The target is muconolactone Delta-isomerase from Actinomycetota.

Target sequence: MSMMEFMVLIKNTFPATGDKELLAKLTKEESARASVLADSGTIKKIWRRPGQKSNVGIWSALDATELHQAIASLPFFPWLEIEVWPLAEHPNDPKRYGDLK

Starting minibinder sequence: MLTEEERRAERIRAEAAPIIAKVKKLEYETPDDVLAELEKLLKEGGLEKYTAYEVYQVFRKELKPILRRIRERRERRS

Predicted structure:
């Protein structure tokens, strides 16, 4: 089975006026869940978007269903606005087999 | 002087080590199966006061290789 890669953009809409104890709890749980996803290779890289409650990352999964399940497993999921771009191999990728050193 | 978080981590390290040894002996299809088994064993051992995630964090060094092997096996099947 060949793993697919996806660009995943996440914006967290948890309200600024929301329950601060819930926010703290979800933040701790989100970090813990994200560490498992990173350790398993599902999240390959993640960046903060400066000045925003938003991140962009490269995720890896077998298909869109598995990706959805991984994203939906995030504790903040009910408050996340998410955009996904499936990514395909490009012939000019510097890591293209047989062409690179 | 240890913080309360550090004292809790020390307790988890001491109390859950036998459970981690059991987790390491099993085979898994997915990373979530590892966490589900950890949660099951914590309940069975009377340690449900600790979440599977916080136990995972304490034993991350020991458990991460299991998750990586699952990933590598799935990549080989492709």
């Amino acid at each position: 089975m060949s793993m697919m890669e996806f660009m995943v953009l996440i914006k967290n809409t948890f309200p600024a006026t929301g329950d601060k104890e819930l926010l703290a709890k979800l933040t701790k749980e989100e970090s813990a869940r994200a560490s498992v996803l990173a350790d398993s290779g599902t999240i390959k890289k993640i960046w903060r978007r400066p000045g925003q409650k938003s991140n962009v990352g490269i995720w890896s999964a077998l298909d869109a269903t598995e990706l959805h399940q991984a994203i939906a497993s995030l504790p903040f999921f009910p408050w996340l606005e998410i955009e996904v771009w499936p990514l395909a191999e490009h012939p000019n990728d510097p890591k293209r087999y047989g062409d690179l050193k | 002087m240890l913080t309360e978080e550090e004292r809790r981590a020390e307790r988890i390290r001491a109390e859950a080590a036998p459970i981690i040894a059991k987790v390491k002996k099993l085979e898994y299809e997915t990373p979530d199966d590892v966490l589900a088994e950890l949660e099951k064993l914590l309940k069975e051992g009377g340690l449900e006061k600790y979440t599977a995630y916080e136990v995972y964090q304490v034993f991350r060094k020991e458990l991460k290789p299991i998750l990586r092997r699952i990933r590598e096996r799935r990549e080989r099947r492709s």

Every structure and outcome here comes from a computer prediction, and none has been measured in an experiment.

## Mutant 1: Y53L

Q: What happens when Y53L puts a smaller side chain on the binder's third helix?

A: Predicted affinity increases. Tyr53 lay against the target's Ala32, Arg33 and Val36 and hydrogen-bonded to Arg33, whereas leucine touches only Ala32. Farther along, binder Arg71 gains contact with target Ser40. The contacts do not readily explain the gain, but the tyrosine appears dispensable. This mutant becomes the parent, the best design so far, on which further mutations are made.

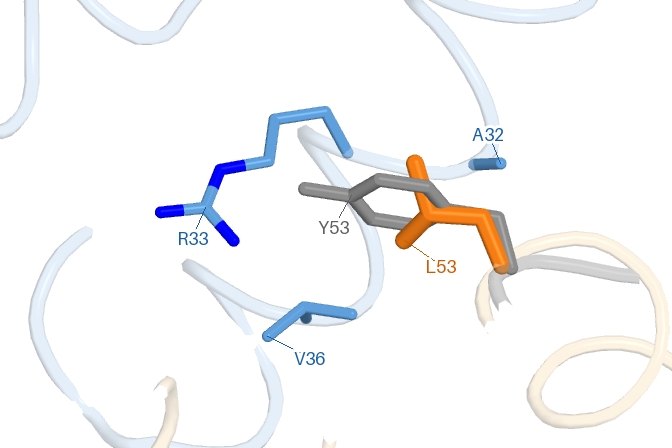
Y53L beside target Ala32, Arg33 and Val36, with the old side chain gray, the new one orange and target residues blue. These views use one predicted model apiece and draw its polar contacts as dashes; only those that persist from model to model count as bonds in the text.

## Mutant 2: Y56K

Q: How does Y56K, which trades an aromatic ring for a positive charge, fare?

A: Computed binding goes down sharply, and the parent stays. Binder Tyr56 rests on the target's Val36 and Asp39 and hydrogen-bonds to Asp39. Lysine might seem a natural partner for that aspartate, yet the mutant cannot be placed confidently on the target. A flexible, charged chain probably cannot replace a broad ring that holds a hydroxyl in position.

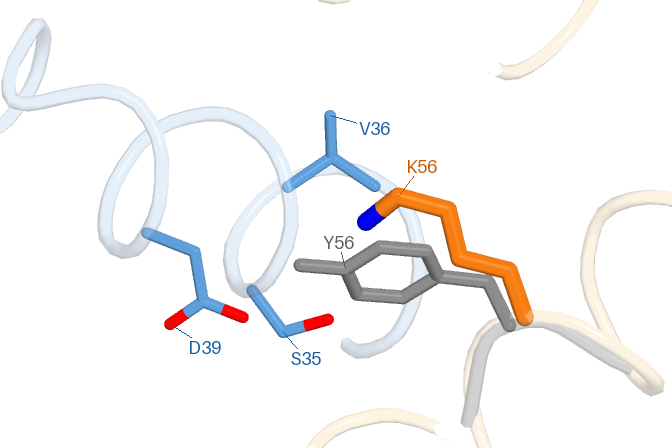
Y56K laid onto the parent's pose, with target Ser35, Val36 and Asp39.

## Mutant 3: R71H+S78L

Q: What does R71H+S78L do near the binder's C-terminus?

A: Predicted affinity decreases, so the pair is dropped. Binder Arg71 touches the target's Met3, Ser40 and Gly41 and hydrogen-bonds to Ser60 and the Gly41 backbone. Histidine still meets Ser40 and Gly41 but makes neither bond. Binder Leu78 stays against target Met1 and Ser2, without the serine's hydrogen bonds to the Met1 backbone. Both sites lose polar contacts, so this mutant alone cannot tell us which matters.

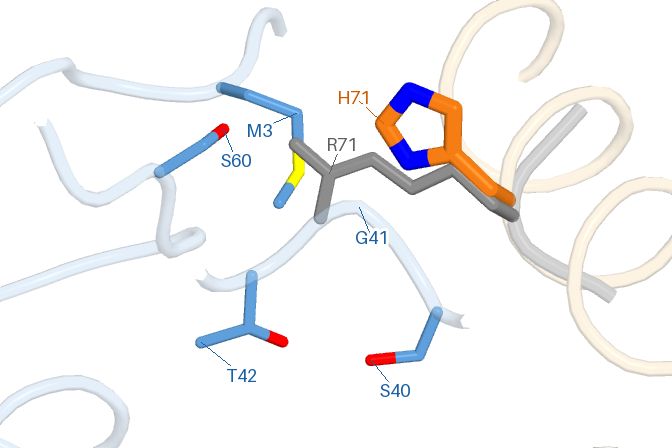
R71H with target Met3, Ser40, Gly41 and Ser60.

## Mutant 4: E5L+R71S

Q: What follows when E5L+R71S removes a charge from both the first and third helices?

A: Computed binding goes down, and neither mutation is kept. Binder Glu5 formed a salt bridge with target Lys28, which leucine only grazes. Ser71 hydrogen-bonds to the backbone of target Ser40 but no longer reaches Met3, Gly41 or Ser60. Binder Ser78 also loses part of its hold on target Met1. Either the lost salt bridge or the shorter reach could be responsible.

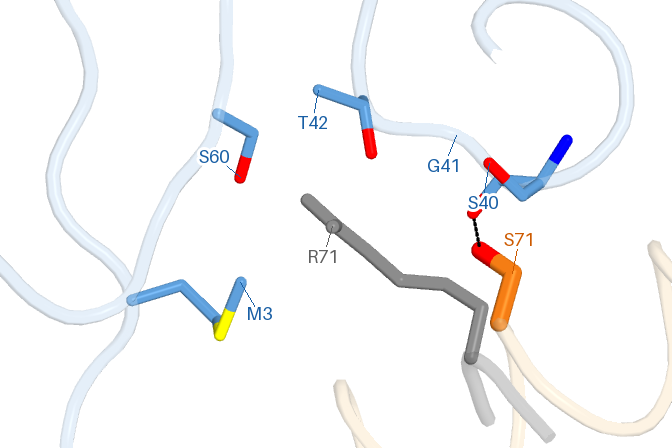
R71S with target Met3, Ser40, Gly41 and Ser60.

## Mutant 5: Y56F

Q: Y56F removes only a hydroxyl group. What is the effect?

A: Predicted affinity decreases, and the parent keeps Tyr56. The phenylalanine ring sits against the target's Ser35 and Val36, but both the packing and the hydrogen bond with Asp39 are gone. The drop is milder than with lysine, which suggests that the ring does part of the work and the hydroxyl adds to it.

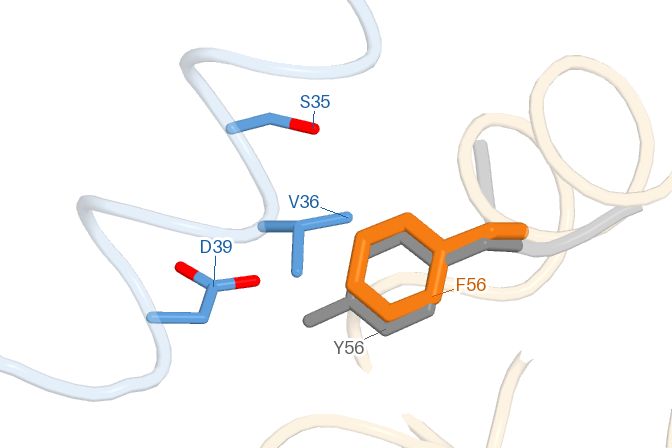
Y56F beside target Ser35, Val36 and Asp39.

## Mutant 6: L67F

Q: How does the third helix take the larger hydrophobic side chain of L67F?

A: Computed binding goes down steeply, so Leu67 stays. Phenylalanine touches the same target residues as leucine: Val36, Asp39 and Ser40. One turn away, however, binder Arg71 trades its hydrogen bonds to target Gly41 and Ser60 for one to the Ser40 backbone, and binder Ser78 loses a bond to target Met1. The bulkier ring may shift this end of the helix, a reminder to check a mutation's neighbours too.

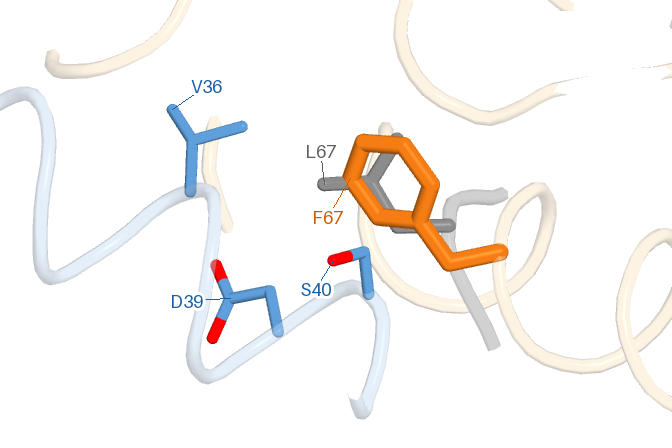
L67F with target Val36, Asp39 and Ser40.

## Mutant 7: K64Y+S78Q

Q: Where does K64Y+S78Q leave the design?

A: Predicted affinity is essentially unchanged, and the parent is retained. Binder Tyr64 leans on target Asp39 as the lysine did, so a positive charge seems optional there. Gln78 still touches target Met1 but gives up the hydrogen bonds to it and the contact with Ser2. New contacts elsewhere, including a hydrogen bond from binder Gln57 to target Ser31, may offset those losses.

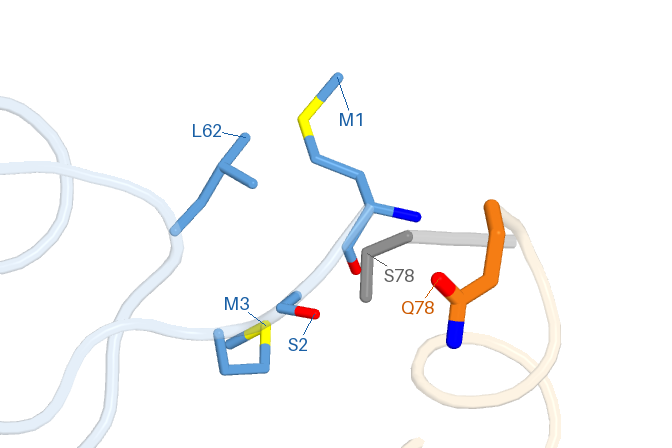
S78Q near target Met1, Ser2, Met3 and Leu62.

## Mutant 8: R71I

Q: What comes of R71I, which places a branched hydrophobic residue at position 71?

A: There is a large decrease in predicted affinity, and the mutation is discarded. Isoleucine touches only target Ser40, losing the arginine's contact with Met3 and its hydrogen bonds to Gly41 and Ser60. This single mutation isolates the position. Together with the histidine and serine mutants, it suggests that the site needs both arginine's length and its hydrogen-bonding tip.

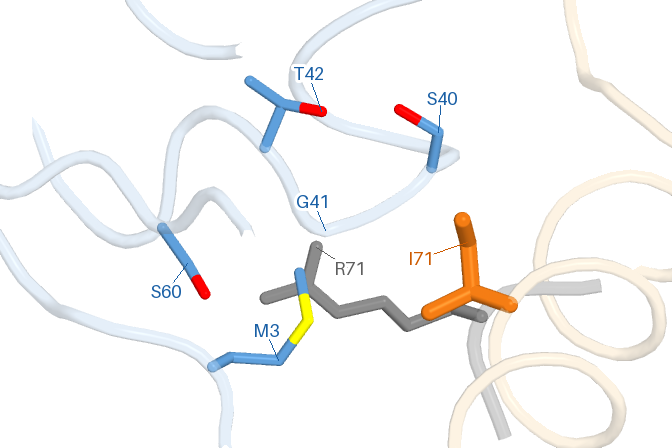
R71I with target Met3, Ser40, Gly41 and Ser60.

## Mutant 9: Y56F+R60H

Q: What if Y56F+R60H alters two neighbouring turns of the third helix?

A: Computed binding goes far down, leaving the parent in place. In the parent, Tyr56 hydrogen-bonds to target Asp39, while Arg60 forms a salt bridge with it and lies against target Ser35. The mutant yields no reliable bound structure. Since Y56F alone cost less, the shorter, mostly uncharged histidine probably adds to the damage by weakening a second link to Asp39.

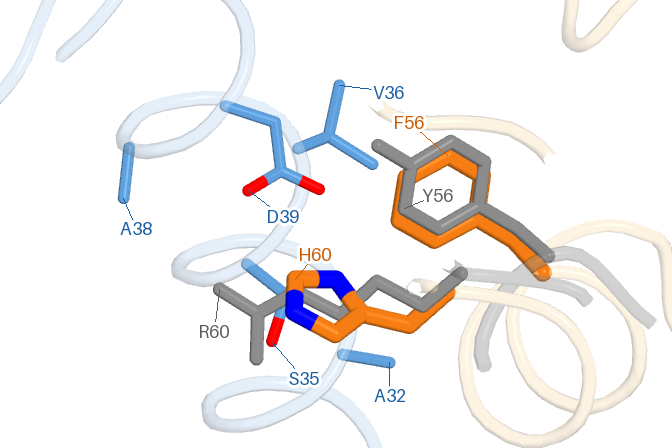
Y56F+R60H with target Ala32, Ser35, Val36, Ala38 and Asp39.

## Mutant 10: Q57A+S78A

Q: What is the result of trimming two polar side chains with Q57A+S78A?

A: Computed binding holds about level, and the pair is not adopted. Binder Gln57 touched target Ala32 and hydrogen-bonded to Ser35, whereas alanine just brushes Ala32. Ala78 keeps contact with target Met1 but no hydrogen bonds, and binder Leu53 picks up target Arg33. Apparently some hydrogen bonds in a modelled interface can go at little net cost.

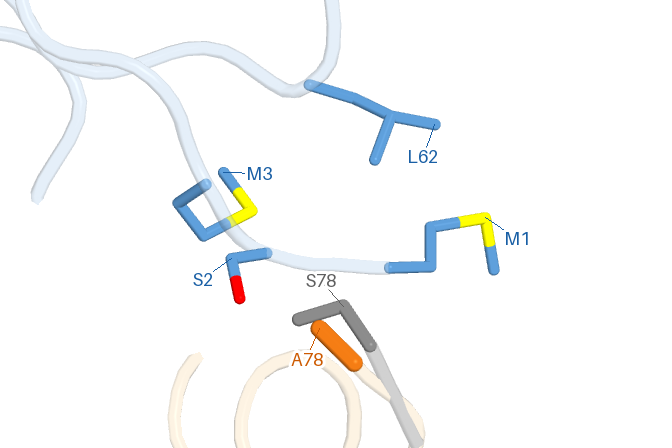
S78A near target Met1, Ser2, Met3 and Leu62.

## Mutant 11: R60F+K64Y

Q: How does R60F+K64Y, with two aromatic rings in place of two positive charges, compare with the parent?

A: Predicted affinity decreases greatly, and both mutations are set aside. Binder Arg60 and Lys64 both met target Asp39, the arginine through a salt bridge. The mutant's placement is too uncertain to read new contacts from. K64Y was tolerated alongside S78Q, so suspicion falls on losing Arg60, although the combination itself could matter.

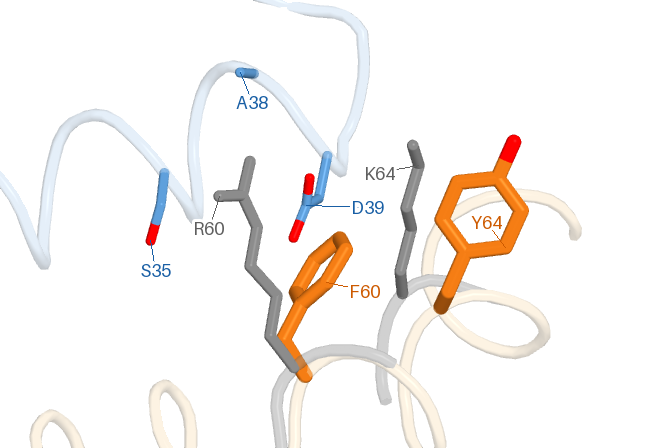
R60F+K64Y laid onto the parent's pose, with target Ser35, Ala38 and Asp39.

## Mutant 12: E5D+R68Q

Q: E5D+R68Q shortens an acidic side chain and neutralizes a basic one. How does it do?

A: Computed binding goes up, and both mutations join Y53L in the new parent. Binder Asp5 preserves the salt bridge to target Lys28, and Gln68, like the arginine before it, hardly reaches target Asp39. Elsewhere, binder Tyr56 gains contact with target Ser35, and binder Gln57 hydrogen-bonds to target Ser31. Both additions also appeared in mutant 7 without benefit, so the contacts leave the gain unexplained, and neither mutation can take sole credit.

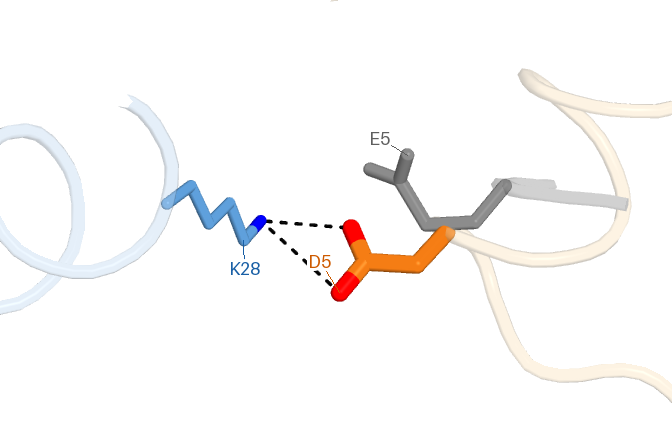
E5D beside target Lys28.

## Mutant 13: P31Y+L67S

Q: What happens when P31Y+L67S changes the second and third helices together?

A: Predicted affinity decreases sharply, so the parent stands. Binder Pro31 and Leu67 both rested on target Ser40, with the leucine also covering Val36 and Asp39. No dependable complex emerges for the mutant. A small, polar serine could leave a gap, or the tyrosine could crowd the surface, but the two effects cannot be separated here.

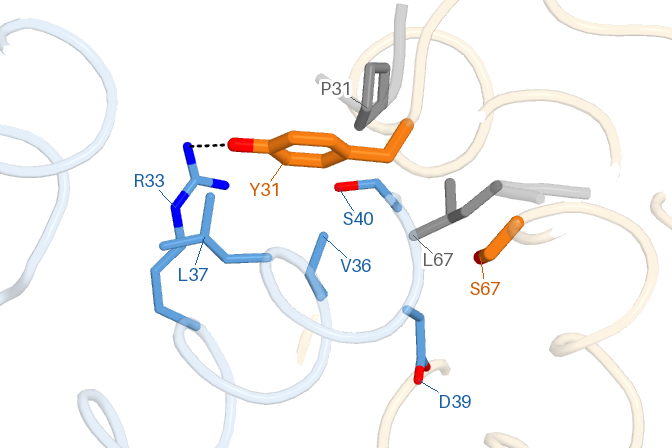
P31Y+L67S with target Arg33, Val36, Leu37, Asp39 and Ser40.

## Mutant 14: R60M+E75N

Q: How does the design respond when R60M+E75N replaces two charged residues with neutral ones?

A: Computed binding goes down by a wide margin, and the pair is rejected. Binder Met60 still touches target Asp39 but lacks the arginine's salt bridge to it and hydrogen bond to Ser35. Binder Glu75 had a backbone hydrogen bond with target Met1, whereas Asn75 merely skims Met3. Every mutant that replaces Arg60 has fared very poorly, which points to the salt bridge, though each carried a second mutation.

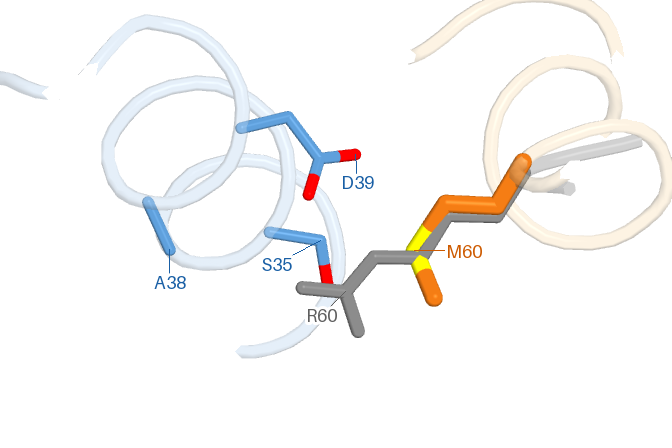
R60M beside target Ser35, Ala38 and Asp39.

## Mutant 15: T3S+S78L

Q: What does T3S+S78L, with one mutation at each end of the binder, bring?

A: Predicted affinity increases, making this mutant the parent. Binder position 3 has no lasting contact with the target as either threonine or serine. In the outgoing parent, Ser78 only grazed target Met1, whereas leucine settles against Ser2 and Met3. Added nonpolar packing is a plausible cause, though T3S cannot be excluded. S78L also appeared in mutant 3, but there it came with R71H, in a parent whose Ser78 still had hydrogen bonds to lose.

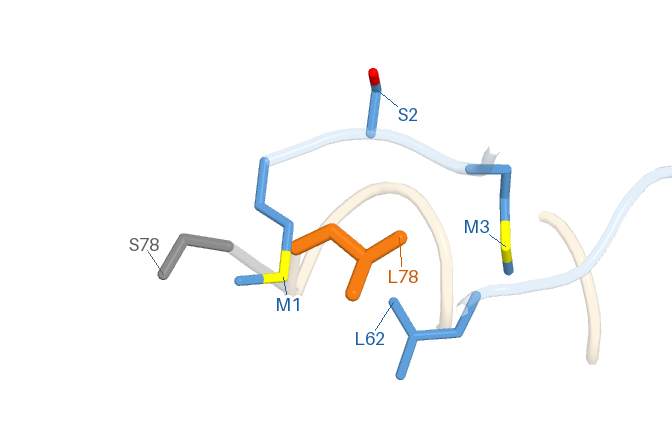
S78L near target Met1, Ser2, Met3 and Leu62.

## Mutant 16: E4P

Q: What is the effect of E4P, a proline at the start of the first helix?

A: Computed binding stays about the same, and the parent keeps Glu4. Neither side chain makes steady contact with the target. Proline disrupts the middle of a helix but is often accepted in its first turn, which may be why it is tolerated here.

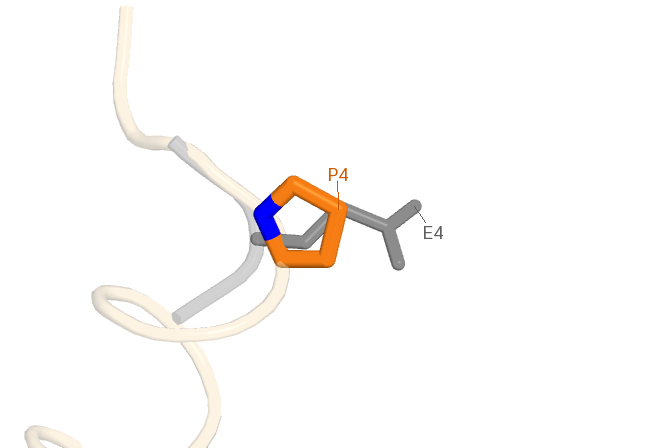
E4P, with no target residue close enough to be drawn.

## The resulting design

The best design overall is mutant 15, which carries T3S+E5D+Y53L+R68Q+S78L. Its predicted affinity is far higher than that of the starting design, and its interface is modelled with confidence.

Final sequence: MLSEDERRAERIRAEAAPIIAKVKKLEYETPDDVLAELEKLLKEGGLEKYTALEVYQVFRKELKPILQRIRERRERRL

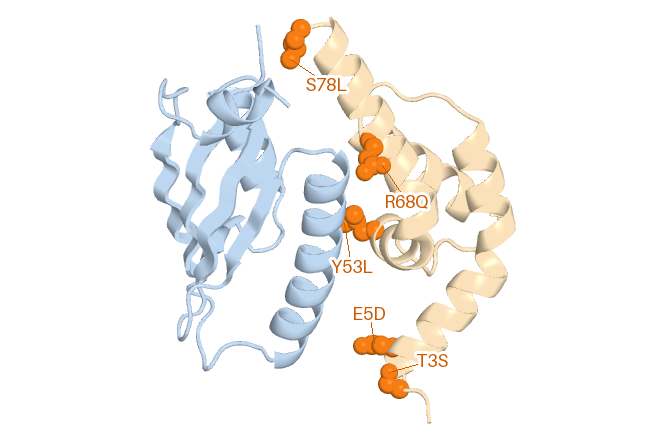
The whole final complex, with the target pale blue, the binder pale orange and the side chains that differ from the start as orange spheres.

## What this target wants

The predictions favor a binder whose third helix lies along the target helix from Ser31 to Ser40 and surrounds Asp39. Binder position 56 does best with tyrosine, whose ring covers target Val36 while its hydroxyl bonds to Asp39. Position 60 appears to need arginine for a salt bridge to the same aspartate. Position 67 suits a medium-sized hydrophobic residue, leucine, and position 71 favors arginine, which reaches target Ser60 and the Gly41 backbone.

Around this core, the predictions prefer leucine to tyrosine at binder position 53. The best design also has an acidic residue at 5, facing target Lys28, and leucine at 78, against target Ser2 and Met3, though those positions were changed only in pairs. Its salt bridges from binder Asp32 to target Arg33 and from binder Arg74 to target Glu66 were never tested. Binder positions 4, 57 and 64 seem more forgiving.

To preserve computed binding, avoid stripping target Asp39 of its tyrosine and arginine partners, shortening binder Arg71, or putting a bulky ring at binder position 67.